The target is an HPr-family protein from Eubacteriales, a relative of the small phosphocarrier of the bacterial sugar-uptake system. The sequence used may be one domain of a longer protein. The binder is an antibody Fv, with a heavy chain (HC) and a light chain (LC). Residues are numbered sequentially along each chain as shown, not by an antibody scheme.

Target: MSSFPVQLTSVSDIKAFVDAASRLDCDVDVICGRYLVNGKSIMGLFSIDLSEPIRVEVHGSQAQCELFQQAVERFLVH

Starting binder, VH then VL: VH: EVQLVESGGGLVQPGGSLRLSCAASGYTFYRIPINWVRQAPGKGLEWVGDIYLGVPRTNYNQNFKDRFTISRDKSKNTAYLQMNSLRAEDTAVYYCARGSDKDEESFSLAYWGQGTLVTVSS VL: DIQMTQSPSSLSASVGDRVTITCRASESISNIFVNYLNWFQQKPGKAPKLLIYSASSLQSGVPSRFSGSGSGTDFTLTISSLQPEDFATYYCHQYSKLPDAFGQGTKVEIK

Modelled complex:
């Protein structure tokens, strides 16, 4: 499992994130405050406040975590 | 089929303690929290807090955080509400509730238990 | 904390009437995609029953005479043609920010 922050600022960013998450065979969770939503669900991401960075948890193998982080690298928060 | 059953209510003296249980049956999706909601006789609904059974996340209404603790036993698919230093105003029916397993409905509170009555009297 | 104010506190109406209940939040409980508001019906001795989620989405199994509308701070539950079984107390609920809050309730009595 890997956990890291991302910033999604547009509908296009959200679609790209969901597309990347949906290619994984493992759970991808997005955490924002009290909310825990499915990172593979476009409607789930629309239901939270994306004006701030969100926390992403990938519940897969190290290889799956690395593939996903590469796919979403442009959204990672330093 | 999702079902929630509260238990552990009863009569208790002021200053006492009581632990309530909310047993969930059927599929319980880990992204959907179990909520505790109470209702004093003749009064409205008051949110007490929530807990996720599959992850270590708990939230409280700050009015209760000093005296109430929400916990879980994942193996029993059960949430608990530990109430300490009970007062007469804590007399209420205590419900547990959760949303449905669709992502946009996680906080809809579509499923409720029957409630368990806690009476605090001297 | 967000306060939820319902009005009226109670009302009496006849079968067939159109009933409107309002709920006002002390600050916005919406974003551009989601209204963080649910509506519940509660009959005496029973647990609350979800009617409307996300302000306007009708819960499965709920009659179509119930509808919800609004955004931001102002929300409305409408019963288009009141039926005898609609005698109950109605609550709005916000889940935008912790702690969750319910309105004080609106008791609907049948004349």

Every complex here is a computed model, and every verdict on binding is read from such models; nothing is measured.

The site combines strand residues Val28 to Asn38, the loop residues around them, and a helical patch at Met43, Gly44, Phe46 and Ser47. It offers acidic Asp27 and Asp29, basic Arg34, the exposed ring of Tyr35 and greasy Leu36. In the starting model, HC Tyr30 and Arg31 engage the two aspartates, while HC Asp50 and LC Asp100 form salt bridges with Arg34. LC Tyr95 and Ser96 make backbone hydrogen bonds to Tyr35, and the first light-chain loop covers Phe46 and Ser47.

## Step 1: HC Y52K with LC L98W

The predicted grip of the HC Y52K and LC L98W variant on the target loosens, so the starting binder remains the working design. HC Tyr52 hydrogen-bonds to the backbone of target Arg34 and lies against Leu36, while LC Leu98 packs on Arg34. The model places neither replacement dependably. Lysine brings positive charge near Arg34, which probably doesn't help, but the two substitutions can't be separated.

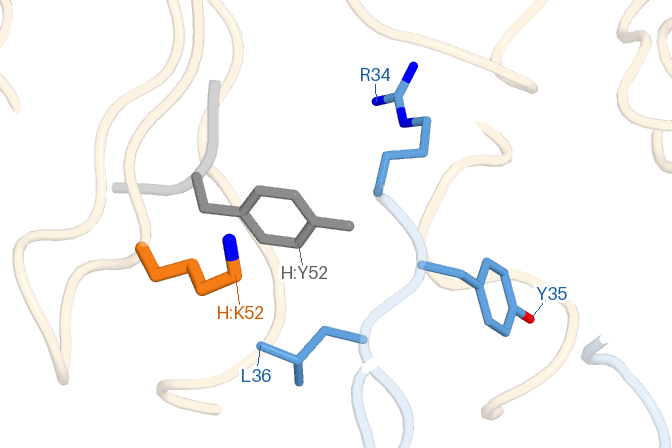
Close-up of HC Y52K near target Arg34, Tyr35 and Leu36, with the old side chain in gray, the new one in orange and the target in blue. Here and below, any dashes link polar atoms that lie close in one sampled model; the text goes by what most predictions agree on, which may be fewer bonds.

## Step 2: LC P99S

As a result of LC P99S, affinity toward the target is predicted to be neither gained nor lost, and the working design stays as it is. LC Pro99 has no steady contact, and Ser99 only grazes Arg34. Around it, HC Tyr52 gains a hydrogen bond to the backbone of Leu36, while LC Leu98 loses its packing on Arg34 and HC Asp103 its contacts with Asn38. A position that contributes little directly can plausibly change without much effect.

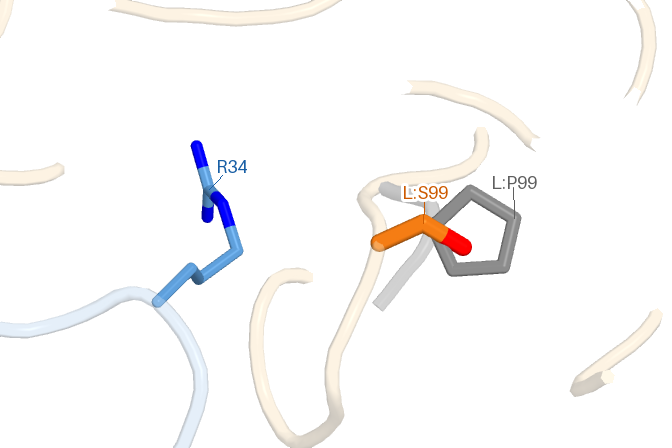
Close-up of LC P99S near target Arg34, with the old binder laid onto the new pose.

## Step 3: LC Y36R

It seems that LC Y36R, when placed in the working design, is favorable to binding by prediction, and it is carried forward. LC Tyr36 hydrogen-bonds to the backbone of target Ser47. Arg36 keeps that bond, adds one to the backbone of Ile48, and packs on Tyr35, Ile48 and Asp49. Nearby, LC Asn31 gains a hydrogen bond to the backbone of Phe46, while HC Asp103 lets go of Asn38. Arginine's long, polar side chain can reach more of this surface, though the contacts alone don't prove that this is the source of the gain.

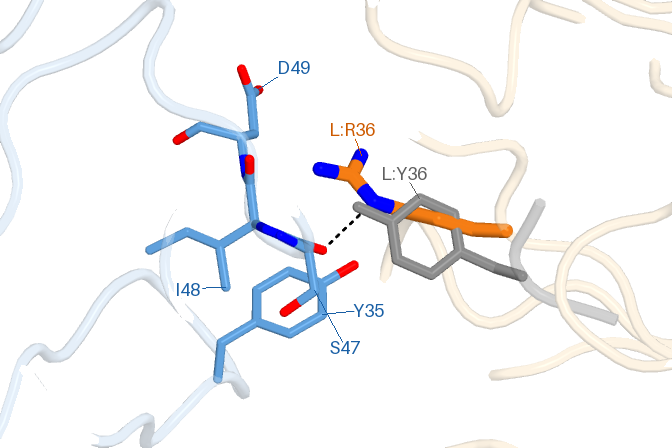
Close-up of LC Y36R near target Tyr35, Ser47, Ile48 and Asp49.

## Step 4: LC R36H

The predicted grip of the LC R36H variant on the target neither tightens nor loosens, so Arg36 stays in the working design. His36 retains the hydrogen bond to the backbone of Ser47 but gives up arginine's packing on Tyr35, Ile48 and Asp49, and its bond to Ile48. The shorter side chain reaches less, yet the prediction holds level, which suggests that those extra contacts count for little.

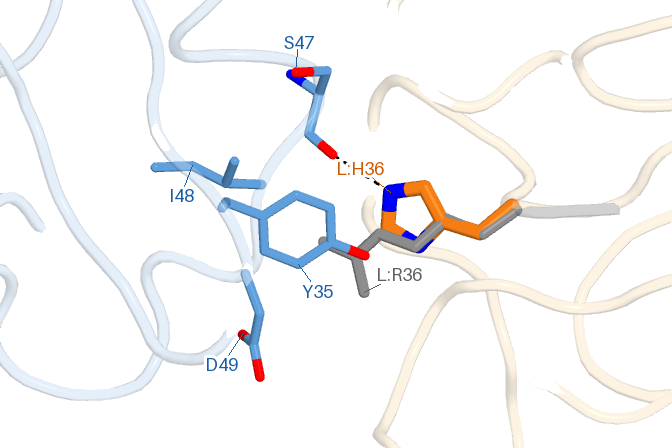
Close-up of LC R36H near target Tyr35, Ser47, Ile48 and Asp49.

## Step 5: LC R36T

As a result of LC R36T, modelled affinity toward the target is neither gained nor lost, and Arg36 is kept again. Thr36 is small and only brushes Tyr35 and Ser47, and LC Asn31 loses its hydrogen bond to the backbone of Phe46. Since arginine, histidine and threonine come out level, the advantage over the original tyrosine can't rest on arginine's charge or reach alone. The contacts don't explain it.

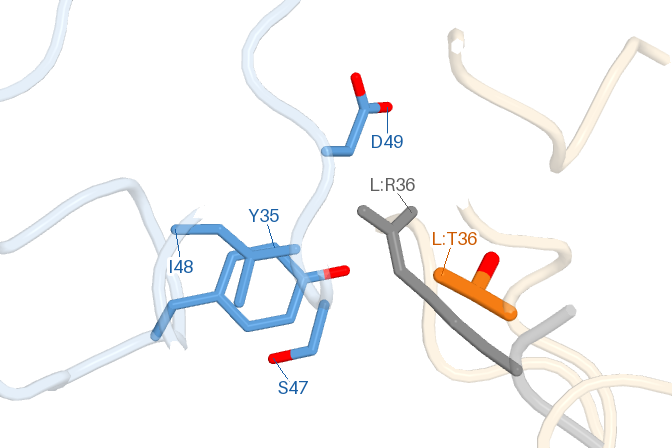
Close-up of LC R36T near target Tyr35, Ser47, Ile48 and Asp49.

## Step 6: LC Y95F

It seems that LC Y95F, when placed in the working design, is inconsequential for binding, as far as the models can tell; Tyr95 stays. In the working design, the backbone of LC Tyr95 hydrogen-bonds to target Tyr35 and its side chain packs there. With Phe95, the backbone bonds to both Arg34 and Tyr35, though the steady packing is no longer seen. Phenylalanine differs from tyrosine only by the missing hydroxyl, so that group is probably not critical.

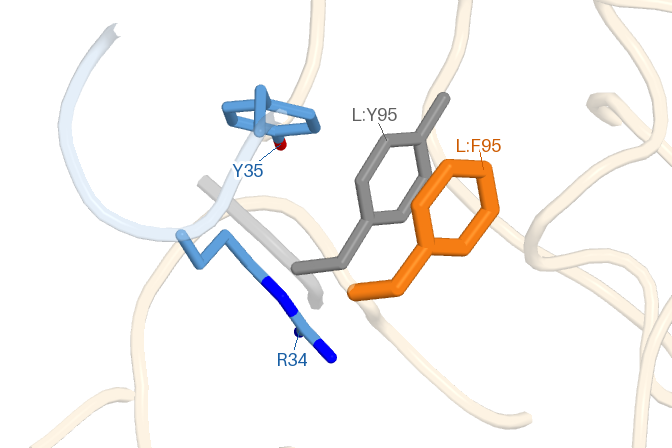
Close-up of LC Y95F near target Arg34 and Tyr35.

## Step 7: HC E105L

The predicted grip of the HC E105L variant on the target tightens, and the substitution joins the working design. HC Glu105 has no steady contact with the target, whereas Leu105 packs on Tyr35 and Ser47. Its neighbor HC Glu104 now hydrogen-bonds to Ser41 and packs on Met43 and Gly44, while HC Asp103 loses its own bond to Ser41. A greasy side chain likely suits the face of Tyr35 better than a charged one.

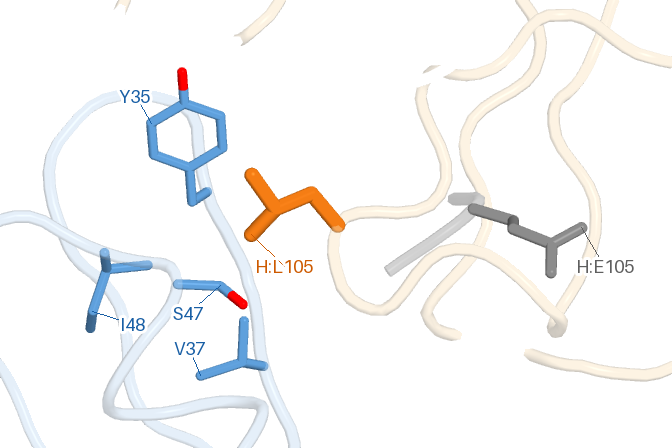
Close-up of HC E105L near target Tyr35, Val37, Ser47 and Ile48, with the old binder laid onto the new pose.

## Step 8: HC F29S with LC V34I

As a result of HC F29S and LC V34I together, affinity toward the target is predicted to be gained, and both are carried forward. HC residue 29 touches nothing steadily, either as phenylalanine or as serine. LC residue 34 packs on Ser47 in both forms, with isoleucine slightly larger than valine. HC Tyr30 gains a hydrogen bond to Asp27, while HC Glu104 loses its packing on Gly44. These small changes don't show which substitution matters.

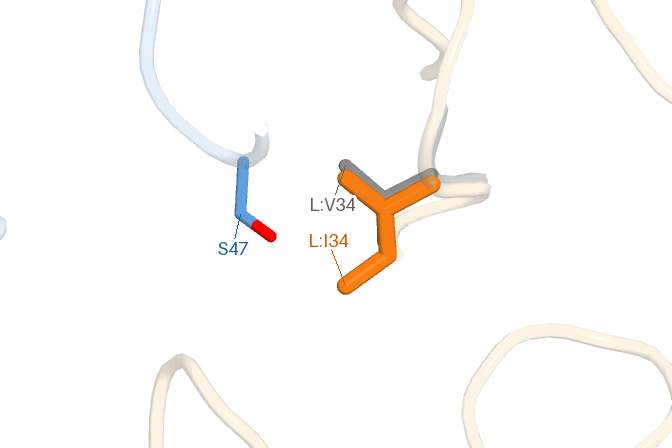
Close-up of LC V34I near target Ser47.

## Step 9: LC L98Y

It seems that LC L98Y, when placed in the working design, is highly unfavorable to binding in the prediction, so Leu98 is retained. Both leucine and tyrosine pack on target Arg34, so the local contact survives. What disappears lies elsewhere: HC Leu105 comes off Tyr35 and Ser47, and LC Asn31 loses the backbone of Phe46. The bulkier tyrosine may disturb how the neighboring loops settle.

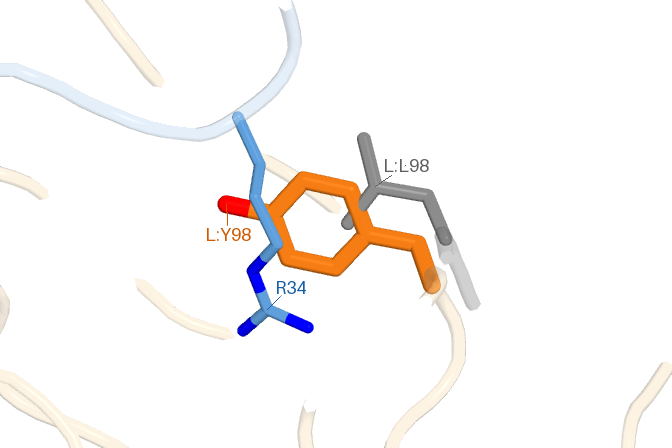
Close-up of LC L98Y near target Arg34.

## Step 10: HC R31K

The predicted grip of the HC R31K variant on the target loosens greatly, and the working design keeps Arg31. HC Arg31 forms a salt bridge with Asp29 and packs on Leu36, Val37 and Asn38. Lys31 keeps the salt bridge but packs only on Leu36, and HC Leu105 loses Tyr35 and Ser47. Positive charge alone is evidently not enough in the model; arginine's broader head group probably covers the strand better.

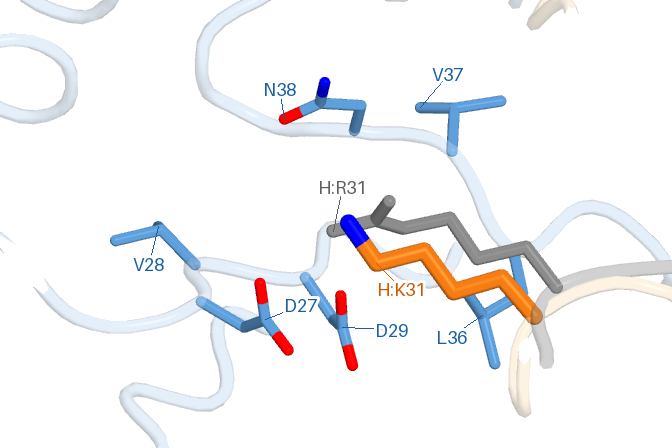
Close-up of HC R31K near target Asp27, Val28, Asp29, Leu36, Val37 and Asn38.

## Step 11: LC R36N with LC L98Y

As a result of LC R36N and L98Y together, computed affinity toward the target is lost by a wide margin, and neither is kept. Asn36 makes no steady contact, where Arg36 packs on Tyr35 and hydrogen-bonds to the backbone of Ser47. Tyr98 still packs on Arg34, but HC Leu105 again leaves Tyr35 and Ser47. Because L98Y alone is already very costly in the model, its bulk may account for much of the loss; the share due to R36N remains unknown.

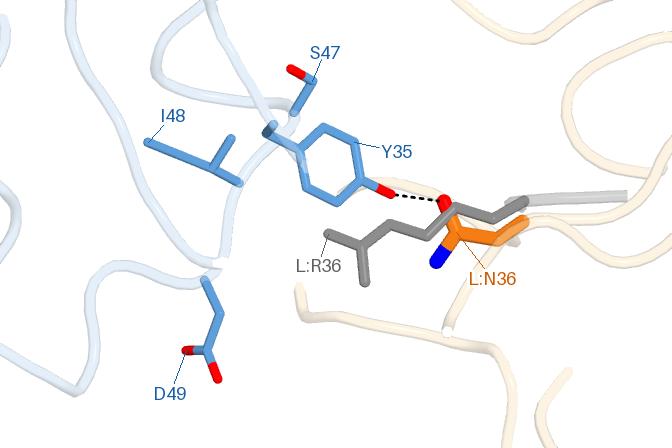
Close-up of LC R36N near target Tyr35, Ser47, Ile48 and Asp49.

## Step 12: HC F107N with LC N31D

It seems that HC F107N and LC N31D, when placed together in the working design, are strongly unfavorable to binding by prediction, and both are dropped. HC Phe107 packs on Arg34 and Tyr35; Asn107 merely skims Arg34. LC Asn31 hydrogen-bonds to the backbone of Phe46, while Asp31 has only loose contact with Phe46, Ser47 and Ile48. HC Leu105 also leaves Tyr35. Exchanging an aromatic ring for a small polar group probably costs packing, but the loss belongs to the pair.

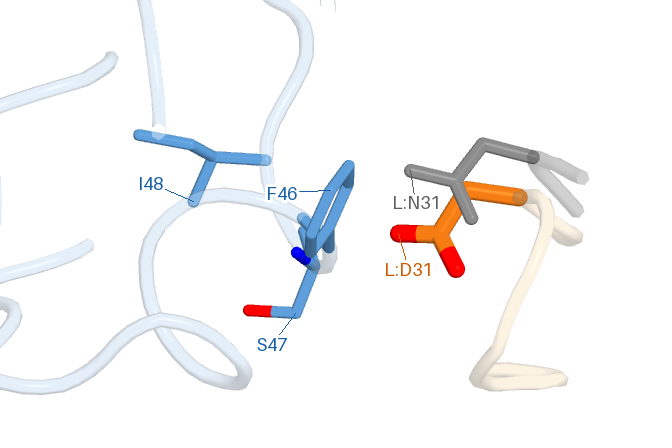
Close-up of LC N31D near target Phe46, Ser47 and Ile48.

## Step 13: LC Y95Q

The predicted grip of the LC Y95Q variant on the target loosens, and Tyr95 stays in the working design. The backbone of LC Tyr95 hydrogen-bonds to Arg34 and Tyr35, and its ring packs on Tyr35. Gln95 keeps only the backbone bond to Tyr35. HC Leu105 moves from Tyr35 toward Met43 and Gly44. Since phenylalanine is tolerated here in the earlier model, an aromatic side chain seems to matter more than a polar one.

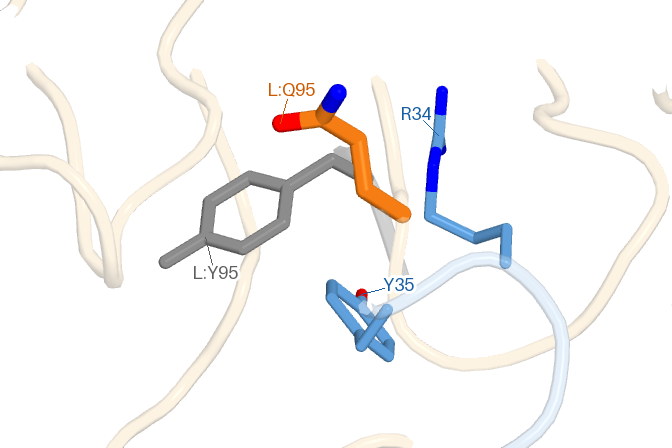
Close-up of LC Y95Q near target Arg34 and Tyr35.

## Step 14: HC R57K with LC D100S

As a result of HC R57K and LC D100S together, affinity toward the target is predicted to be heavily lost, and the working design is unchanged. HC Arg57 hydrogen-bonds to the backbone of Gly33, whereas Lys57 packs on Ile31 instead. LC Asp100 forms a salt bridge with Arg34; Ser100 makes no steady contact. The whole pose shifts, and HC Leu105 and Phe107 lose packing. Removing a negative charge opposite Arg34 is a likely contributor, though the pair can't be untangled.

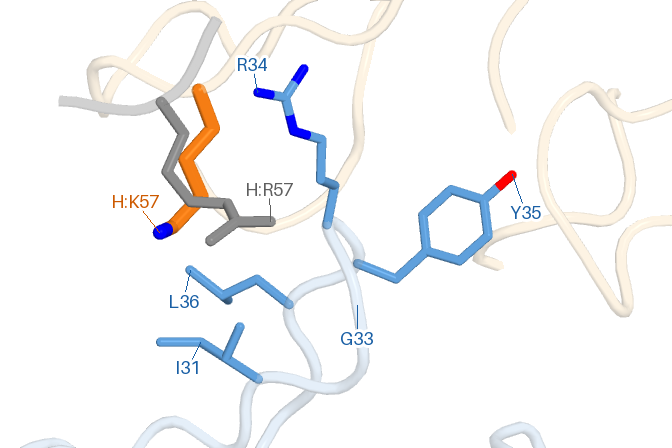
Close-up of HC R57K near target Ile31, Gly33, Arg34, Tyr35 and Leu36.

## Step 15: HC D101E

It seems that HC D101E, when placed in the working design, is inconsequential for binding in the model, and Asp101 remains. Neither aspartate nor glutamate has a steady target contact, and the rest of the interface holds. The substitution preserves the negative charge and adds only a little length, so a neutral result is unsurprising.

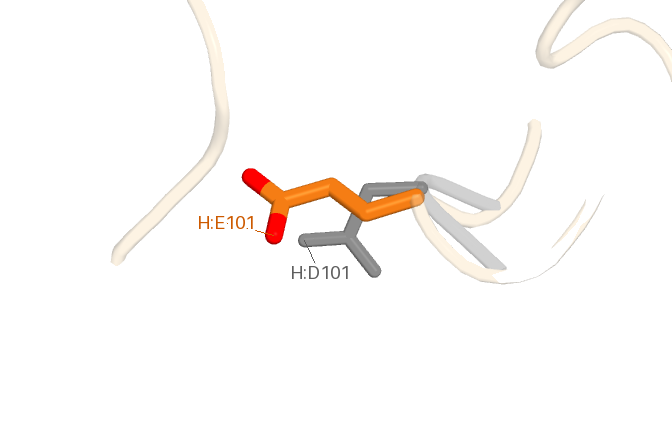
Close-up of HC D101E, with no target residue close enough to be drawn.

## Step 16: HC Y30K

The predicted grip of the HC Y30K variant on the target loosens greatly, and Tyr30 is retained. HC Tyr30 hydrogen-bonds to Asp27 and Asp29 and packs on both. Lys30 replaces this with salt bridges to the same aspartates. Meanwhile, HC Leu105 loses Tyr35 and Ser47, and the backbone of LC Tyr95 loses Arg34. Opposite charge looks attractive on paper, but it apparently can't replace what the aromatic ring provides.

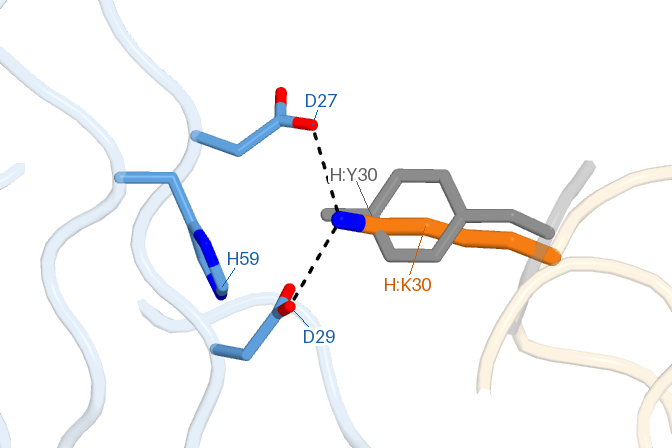
Close-up of HC Y30K near target Asp27, Asp29 and His59.

## The final design

The best design is the one reached at step 8, carrying LC Y36R, HC E105L, HC F29S and LC V34I. Its predicted binding is far better than the starting binder's, though its modelled interface deserves only moderate confidence.

Final binder, VH then VL: VH: EVQLVESGGGLVQPGGSLRLSCAASGYTSYRIPINWVRQAPGKGLEWVGDIYLGVPRTNYNQNFKDRFTISRDKSKNTAYLQMNSLRAEDTAVYYCARGSDKDELSFSLAYWGQGTLVTVSS VL: DIQMTQSPSSLSASVGDRVTITCRASESISNIFINRLNWFQQKPGKAPKLLIYSASSLQSGVPSRFSGSGSGTDFTLTISSLQPEDFATYYCHQYSKLPDAFGQGTKVEIK

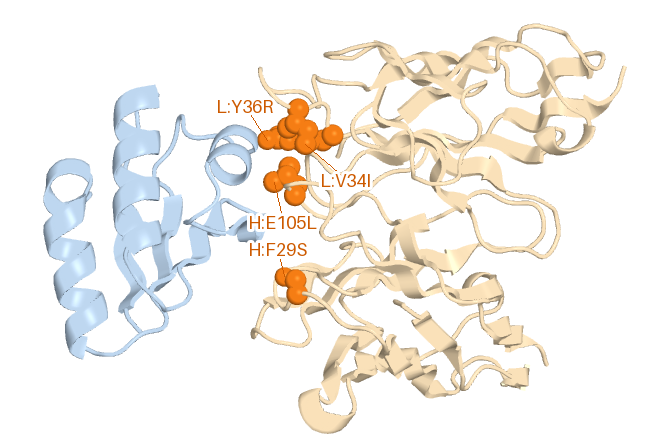
The whole final complex, with the target in pale blue, the binder in pale orange and the side chains that differ from the start as orange spheres.

## What this target wants from a binder

The predictions favor tyrosine at HC 30 and arginine at HC 31 against the acidic Asp27 and Asp29 and the neighboring strand. Lysine is a poor substitute at either position, even where it forms salt bridges. At HC 105, the models favor greasy leucine over glutamate beside Tyr35 and Ser47; its packing on Tyr35 is missing from every clearly weakened variant made after it arrives.

On the light chain, residue 95 favors an aromatic side chain, and residue 98 favors leucine: tyrosine is costly there, and tryptophan fares poorly in a pair. Arg34 appears to want acidic partners such as LC Asp100, and packing from HC Phe107, but both positions were changed only alongside others. The same doubt covers HC Tyr52, HC Arg57 and LC Asn31.

LC 36 is more forgiving: arginine, histidine and threonine are level, and arginine is preferred to tyrosine. LC 99 and HC 101 tolerate the single changes tried. The predictions advise against trading aromatic packing for charge alone, or adding bulk at LC 98.